The target is an HTH marR-type domain-containing protein from Arthrobacter glacialis: MASAMRVFNAGSDRLRATLAAKLGIGTSEMRAMSFVEEAGMLTPKELSVLMDITTGSMTAMVDRLEAASMLARQPHPTDRRSILLTLTPAGLHATQWADGVFADAIAAVYQYDESRDAAGDAVFLETVGAALNAAALVKQEA

The starting nanobody, numbered sequentially along its chain, is: QVQLVESGGGLVQPGRSLRLSCAASGYDDSDLFFAWYRQAPGKQRELVASIIDYVGTYYADSVKGRFTISRDNGKNTVYLQMNSLKPEDTAVYYCNVPFADYWGQGTQVTVSS

The predicted pose of the binder on its target:
Amino acid sequence: MASAMRVFNAGSDRLRATLAAKLGIGTSEMRAMSFVEEAGMLTPKELSVLMDITTGSMTAMVDRLEAASMLARQPHPTDRRSILLTLTPAGLHATQWADGVFADAIAAVYQYDESRDAAGDAVFLETVGAALNAAALVKQEA
Amino acid sequence: QVQLVESGGGLVQPGRSLRLSCAASGYDDSDLFFAWYRQAPGKQRELVASIIDYVGTYYADSVKGRFTISRDNGKNTVYLQMNSLKPEDTAVYYCNVPFADYWGQGTQVTVSS
């Protein structure tokens, strides 16, 4: 299991780095856009928590993505002191393109074994991710 | 240093076609994300089309089926083929490399009878 996970992580990291380079961004910027895509919109505070970075680092990254026309700041509808981060059409194009490349690579694996349950495999991967996150929280307490 | 030069704009009648070109210089092969924006008088600049890795294309709803973005592999040139032009397409059209924040000076497209 541990060796297989290292192979998976290396492949995922390599593909993500390759796609980020083709877009002209860093991997942290690509991660941030993916979080915003999945949520639809996020406050800067919510994004900094999801990315496990300081508010200062998050602000600098958002400034770069806004300058690149990938994110937009919008007024928060119910809290005038807050802003919401959304993807621009260019940012959405970039994230959906990257998602498509990942999806195509993964789909090719399943075309050779019709008995595999892609939905079940996805649930298993999510469960493994949750276990790893929980272990990280335990170690941080030590 | 990346420079972007747009060309191909002009005055045309509704229903006609134009092909815009964007010549990029100082570009290296690692920059594969290009966009066309437009700005009509009194309006905000809007994304019209974009292309990633020669085949990953996006179109604004207002231009789908009429406009085609493409890229010439050998000349670092990005094109916007604009068919069935409407008066609503009247704008200054800009070529852009989104992350690097490089913009051309723009080319005017006017669709009028």

All structures and binding effects described here are predicted, not measured.

The first design puts asparagine in place of Ser50 and serine in place of Ile52, both in the binder's CDR2 loop. Ser50 hydrogen-bonds to target His93, and Ile52 rests against target Leu23, His93 and Trp97. Grafting these replacements onto the starting nanobody is predicted to loosen its grip, so the start remains the running best. No reliable binding arrangement emerges; losing isoleucine's nonpolar surface may contribute.

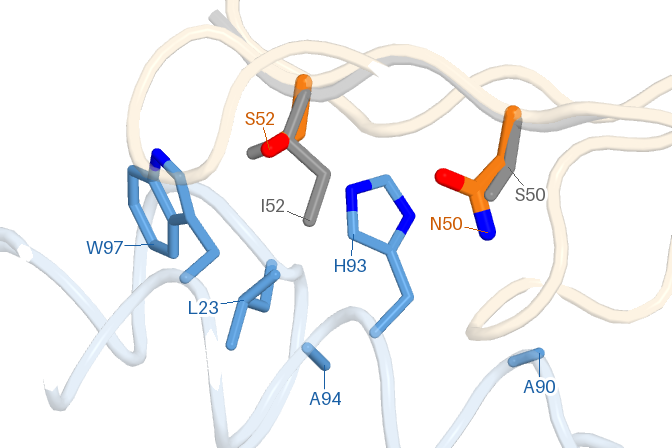
Serine in place of Ile52 and asparagine in place of Ser50, overlaid on the earlier pose near target Leu23, His93 and Trp97, with old side chains gray, new ones orange and target residues blue. Each close-up shows one of several predicted models, with close polar atoms joined by dashes; the discussion ignores those that don't recur across predictions.

Next come glutamate in place of Asp53, which grazes target Trp97, and arginine in place of Tyr58, which lies against target Pro89 and His93. With these CDR2 replacements, the complex is expected to form less readily. The binder cannot be placed reliably, so the lost aromatic ring is only a suspect.

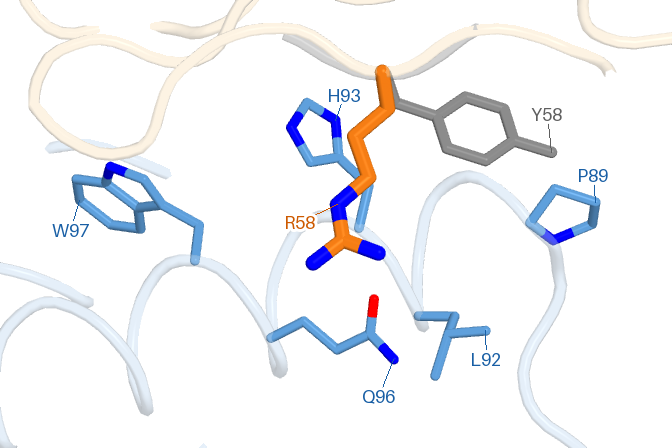
Arginine in place of Tyr58, overlaid on the earlier pose near target Pro89 and His93.

Glutamate in place of Asp53 is now paired with serine in place of Gly56, which has a backbone hydrogen bond to target His93. The pair is predicted to strengthen binding greatly and joins the running best. Glu53 forms a salt bridge with target Lys22, probably helped by its longer reach. Ser56 keeps the backbone bond and adds a hydrogen bond to target His93, and both new residues meet target Trp97. Either or both could drive the gain.

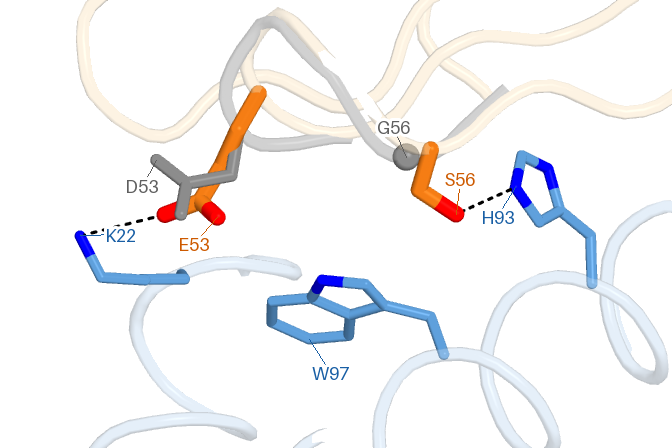
Glutamate in place of Asp53 and serine in place of Gly56, with target Lys22, His93 and Trp97.

Glycine goes in place of both Ser30, a CDR1 residue with no lasting target contact, and Asp101, a CDR3 residue that brushes target Ala67. Grafting them on leaves the modelled grip about the same, and neither is kept. Gly30 skims target Ala21 and Lys22, Gly101 has no stable partner, and binder Leu32 gains a backbone hydrogen bond with target Lys22. Neither old side chain seems essential.

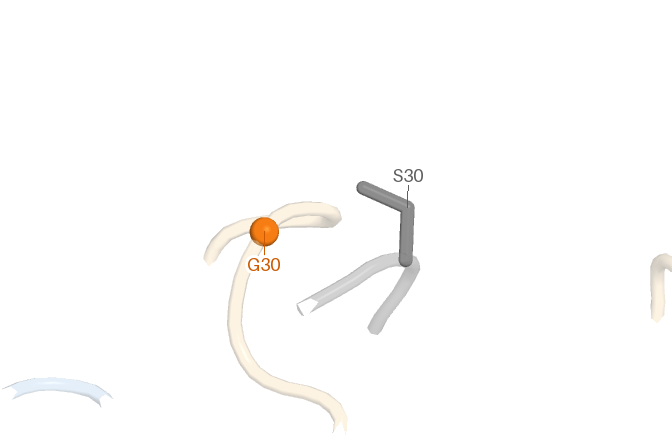
Glycine in place of Ser30, with the old binder overlaid on the new pose.

Threonine in place of Ile52 alters the residue lying against target Leu23, His93 and Trp97. The complex is expected to form far less readily, and no dependable structure results. Threonine is branched like isoleucine but shorter and more polar, which probably suits this largely nonpolar patch poorly.

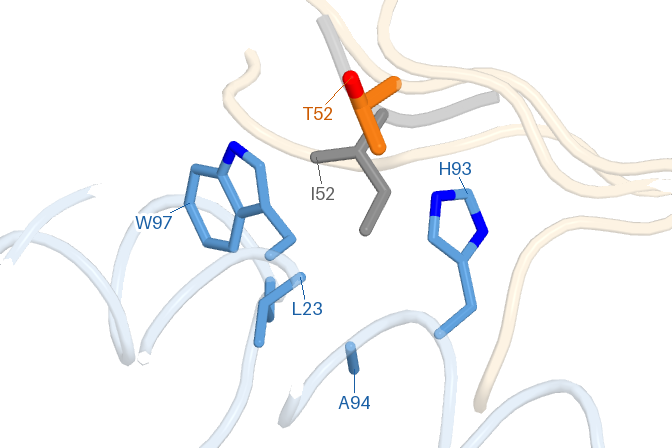
Threonine in place of Ile52, overlaid on the earlier pose near target Leu23, His93 and Trp97.

Another design puts phenylalanine in place of Tyr58, beside target Pro89 and His93, and arginine in place of Phe99, a CDR3 residue touching target Ile25, Ala68 and Met70. Predicted binding weakens sharply. Phe58 keeps the ring's contacts, while Arg99 instead meets target Gly24 and hydrogen-bonds to the target backbone at Ala21. Despite some new contacts elsewhere, the binder loses Glu53's salt bridge, Ser56's backbone bond and Ile52's contact with target Leu23. The long, charged arginine may be shifting the whole fit.

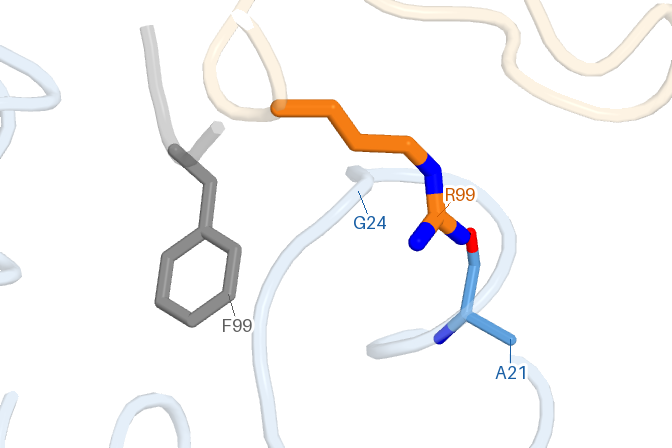
Arginine in place of Phe99 near target Ala21 and Gly24, with the old binder overlaid on the new pose.

In CDR1, serine goes in place of Leu32, which only grazes target Lys22. Grafting it onto the running best improves the predicted grip, and it is kept. Ser32 pairs with target Lys22 through a backbone-to-backbone hydrogen bond. A smaller side chain may ease that approach, although leucine makes the same bond in some earlier designs, so the bond alone is an incomplete explanation.

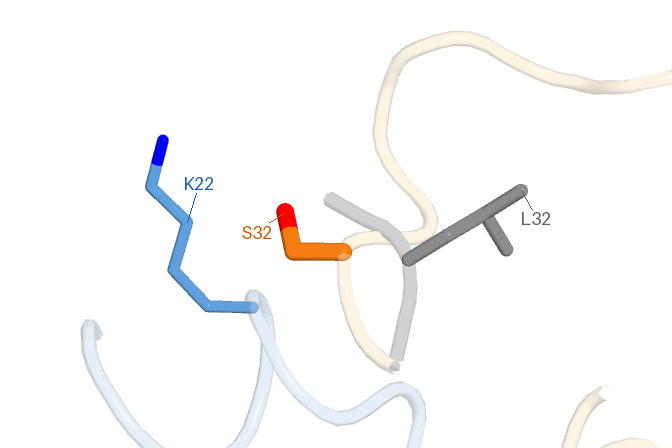
Serine in place of Leu32, with target Lys22.

Threonine in place of Ser50, a hydrogen-bond partner of target His93, comes with valine in place of Pro98, a CDR3 residue resting on target Met70. The complex is expected to form less readily. Both contacts survive, so they do not explain the decline.

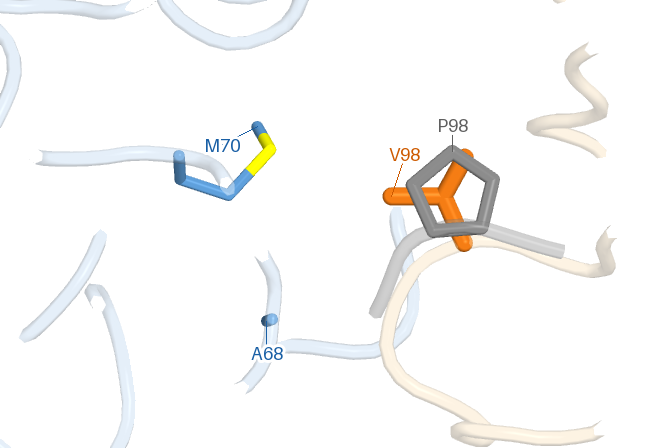
Valine in place of Pro98, with target Ala68 and Met70.

Tryptophan goes in place of Phe33, a CDR1 residue covering target Leu23, Met70 and Ala90, and arginine in place of Tyr58, beside target Pro89 and His93. Computed binding is much weaker. Trp33 also reaches target Ala94, while Arg58 touches target Leu92 and His93 and hydrogen-bonds to the target's Gln96 and Pro89 backbone. However, binder Leu47, Pro98 and Phe99 lose contact with target Ala90, Met70 and Leu23, respectively. The new side chains may gain their contacts at their neighbours' expense.

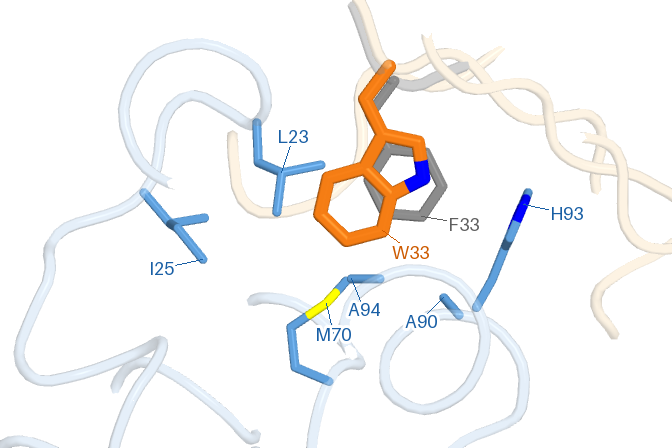
Tryptophan in place of Phe33, with target Leu23, Met70, Ala90 and Ala94.

Tryptophan in place of Phe33 now accompanies asparagine in place of Asp31, a CDR1 residue skimming target Lys22. Grafting these on leaves the predicted grip essentially unchanged, so the running best stands. Asn31 lightly brushes target residues 21 to 24. Trp33 again reaches target Ala94, but binder Pro98 leaves target Met70, and binder Phe99 leaves target Leu23 and Met33. Gains and losses may cancel.

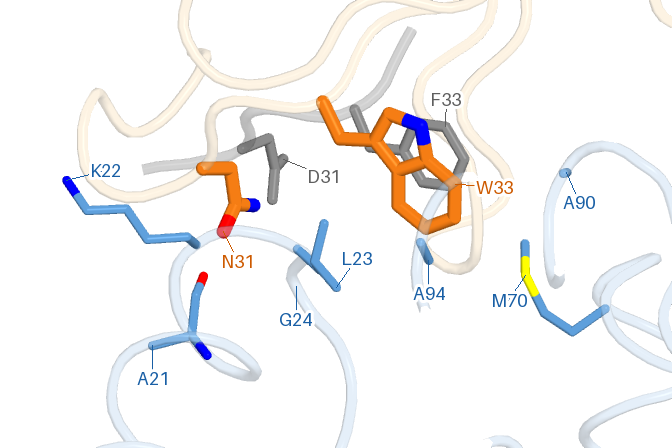
Tryptophan in place of Phe33 and asparagine in place of Asp31, with target Lys22, Leu23, Met70 and Ala94.

Leucine in place of Phe33 and tyrosine in place of Ile52 alter two residues that both lean on target Leu23. The complex is expected to form far less readily. Without a trustworthy structure, a gap at position 33 and crowding at 52 remain guesses.

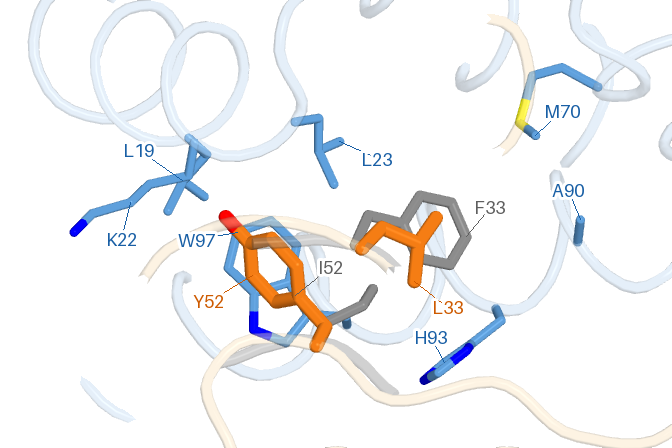
Leucine in place of Phe33 and tyrosine in place of Ile52, overlaid on the earlier pose near target Leu23, Met70, His93 and Trp97.

Aspartate goes in place of Val55, a CDR2 residue with no persistent target contact, and glycine in place of Asp101, which brushes target Ala67. The pair is predicted to strengthen binding and is carried forward. Neither new residue holds on to the target, so direct contacts cannot account for the gain.

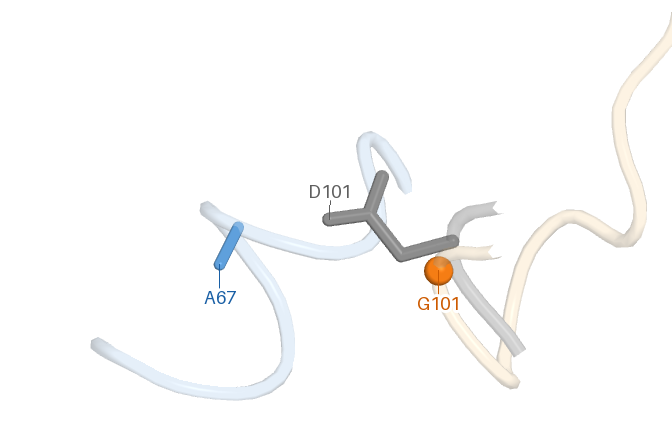
Glycine in place of Asp101, with target Ala67.

Tryptophan goes in place of both Ser50, bonded to target His93, and Phe99, now touching target Leu23, Ile25, Met33, Leu65, Ala68 and Met70. Grafting them on greatly loosens the modelled grip. No convincing arrangement appears, perhaps because one or both sites lack room for so large a ring.

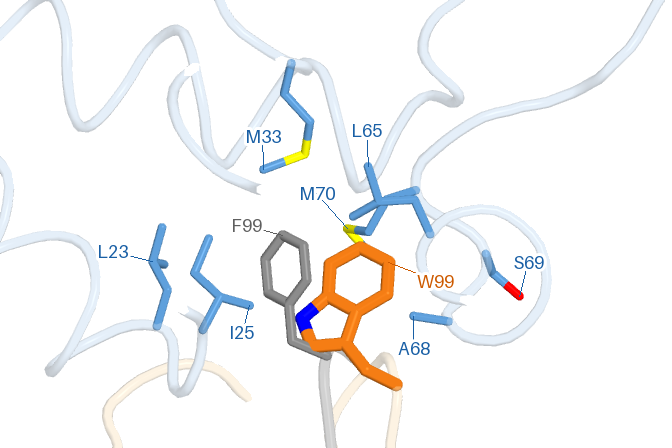
Tryptophan in place of Phe99, overlaid on the earlier pose near target Ile25, Met33, Ala68 and Met70.

Methionine goes in place of Phe33, which now covers target Leu23, Met70, Ala90 and Ala94, and leucine in place of Ser56, a partner of target His93. The complex is expected to form much less readily, and its geometry is uncertain. Methionine lacks the flat ring and leucine the hydrogen-bonding hydroxyl; either loss could matter.

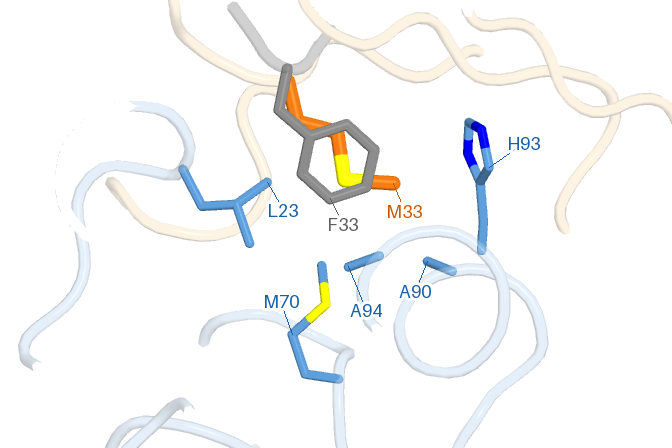
Methionine in place of Phe33, with target Leu23, Met70, Ala90 and Ala94.

Tyrosine in place of Ile51, a CDR2 residue that scarcely reaches target His93, accompanies tryptophan in place of Pro98, on target Met70. Predicted binding falls steeply. Tyr51 stays marginal, while Trp98 spreads across target Leu23, Met70, Ala90 and Ala94. Binder Phe33 loses both alanines, suggesting that the rings compete for one surface.

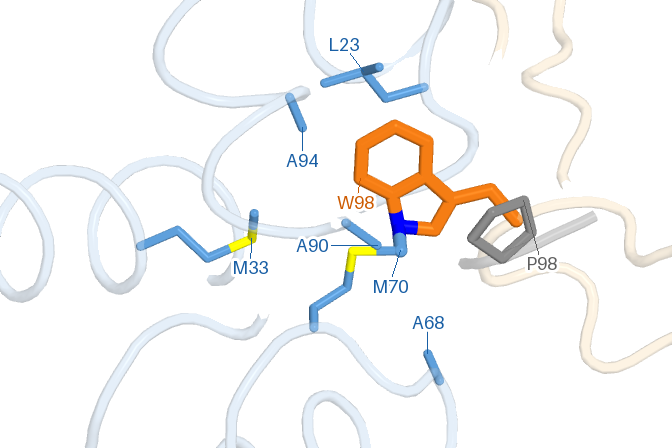
Tryptophan in place of Pro98, with target Leu23, Met70, Ala90 and Ala94.

Asparagine goes in place of Asp31, which now skims target Ala21, Lys22 and Gly24, and valine in place of Phe99, which covers the nonpolar patch around target Ile25 and Met70. Grafting them on improves the predicted grip, and both are kept. Asn31 retains the light contacts, Val99 makes no lasting ones, and binder Phe33 gains a backbone hydrogen bond with target Lys22. Less bulk at 99 may let CDR1 settle closer, but neither replacement is tested alone.

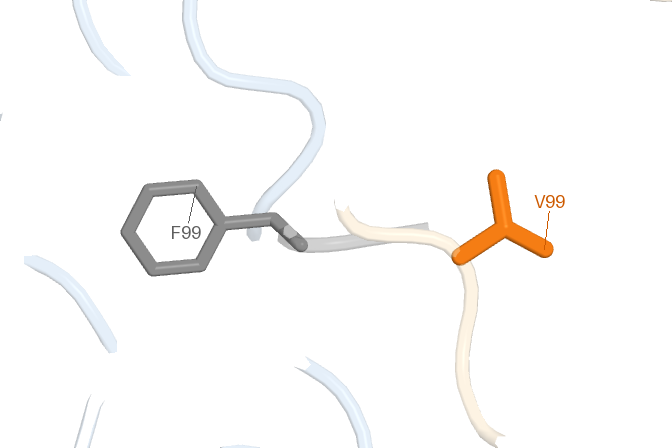
Valine in place of Phe99, with the old binder overlaid on the new pose.

Threonine in place of Ile52 and valine in place of Tyr58 alter residues that together cover target Leu23, Pro89, His93 and Trp97. The complex is expected to form far less readily, and the binder finds no reliable placement. Threonine alone brings a large predicted loss, so valine's share is unclear.

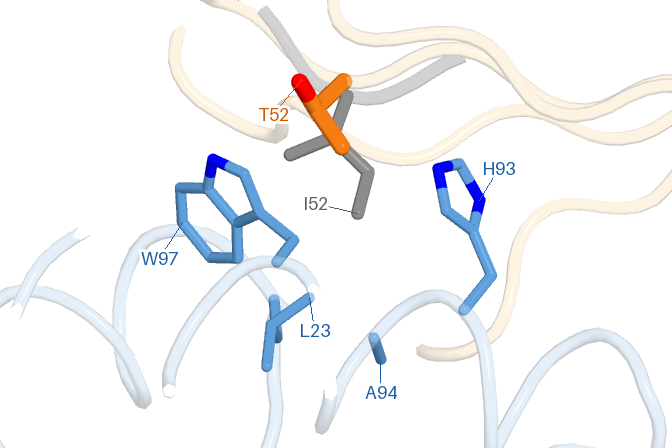
Threonine in place of Ile52, with target Leu23, His93 and Trp97.

The best design overall carries Asn31, Ser32, Glu53, Asp55, Ser56, Val99 and Gly101, and is predicted to bind far better than the start: QVQLVESGGGLVQPGRSLRLSCAASGYDDSNSFFAWYRQAPGKQRELVASIIEYDSTYYADSVKGRFTISRDNGKNTVYLQMNSLKPEDTAVYYCNVPVAGYWGQGTQVTVSS

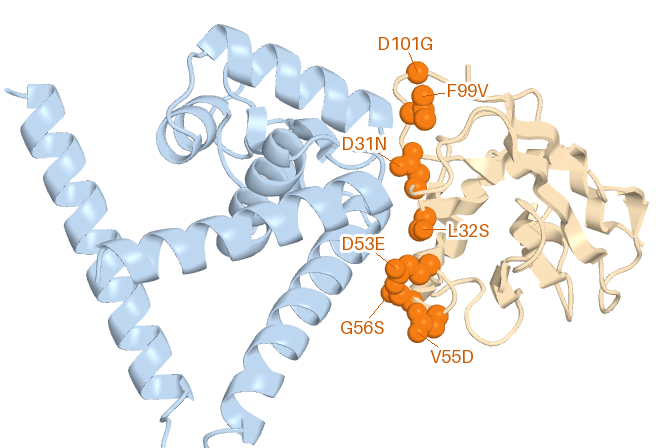
The whole final complex, with the target pale blue, the binder pale orange and side chains that differ from the start as orange spheres.

Against this target, the predictions favor well-fitted nonpolar side chains: binder Phe33 over target Leu23, Met70, Ala90 and Ala94, and binder Ile52 against target Leu23, His93 and Trp97. The binder's Tyr58, Leu47 and Pro98 extend that cover across target Pro89, Ala90 and Met70. Around this core, they favor small hydroxyl side chains at binder positions 50 and 56 for target His93, and glutamate at 53 for target Lys22. Serine suits position 32, where the binder's backbone, along with that of residue 33, bonds to the same lysine's backbone.

The predictions disfavor a small polar residue at binder position 52. More tentatively, since the evidence comes from paired replacements, they disfavor anything larger than serine at 50, arginine at 58 or 99, tryptophan at 98 or 99, and losing the ring at 33. Position 99 accepts a small valine despite giving up its contacts, which suggests that preserving the overall fit matters more than covering extra surface.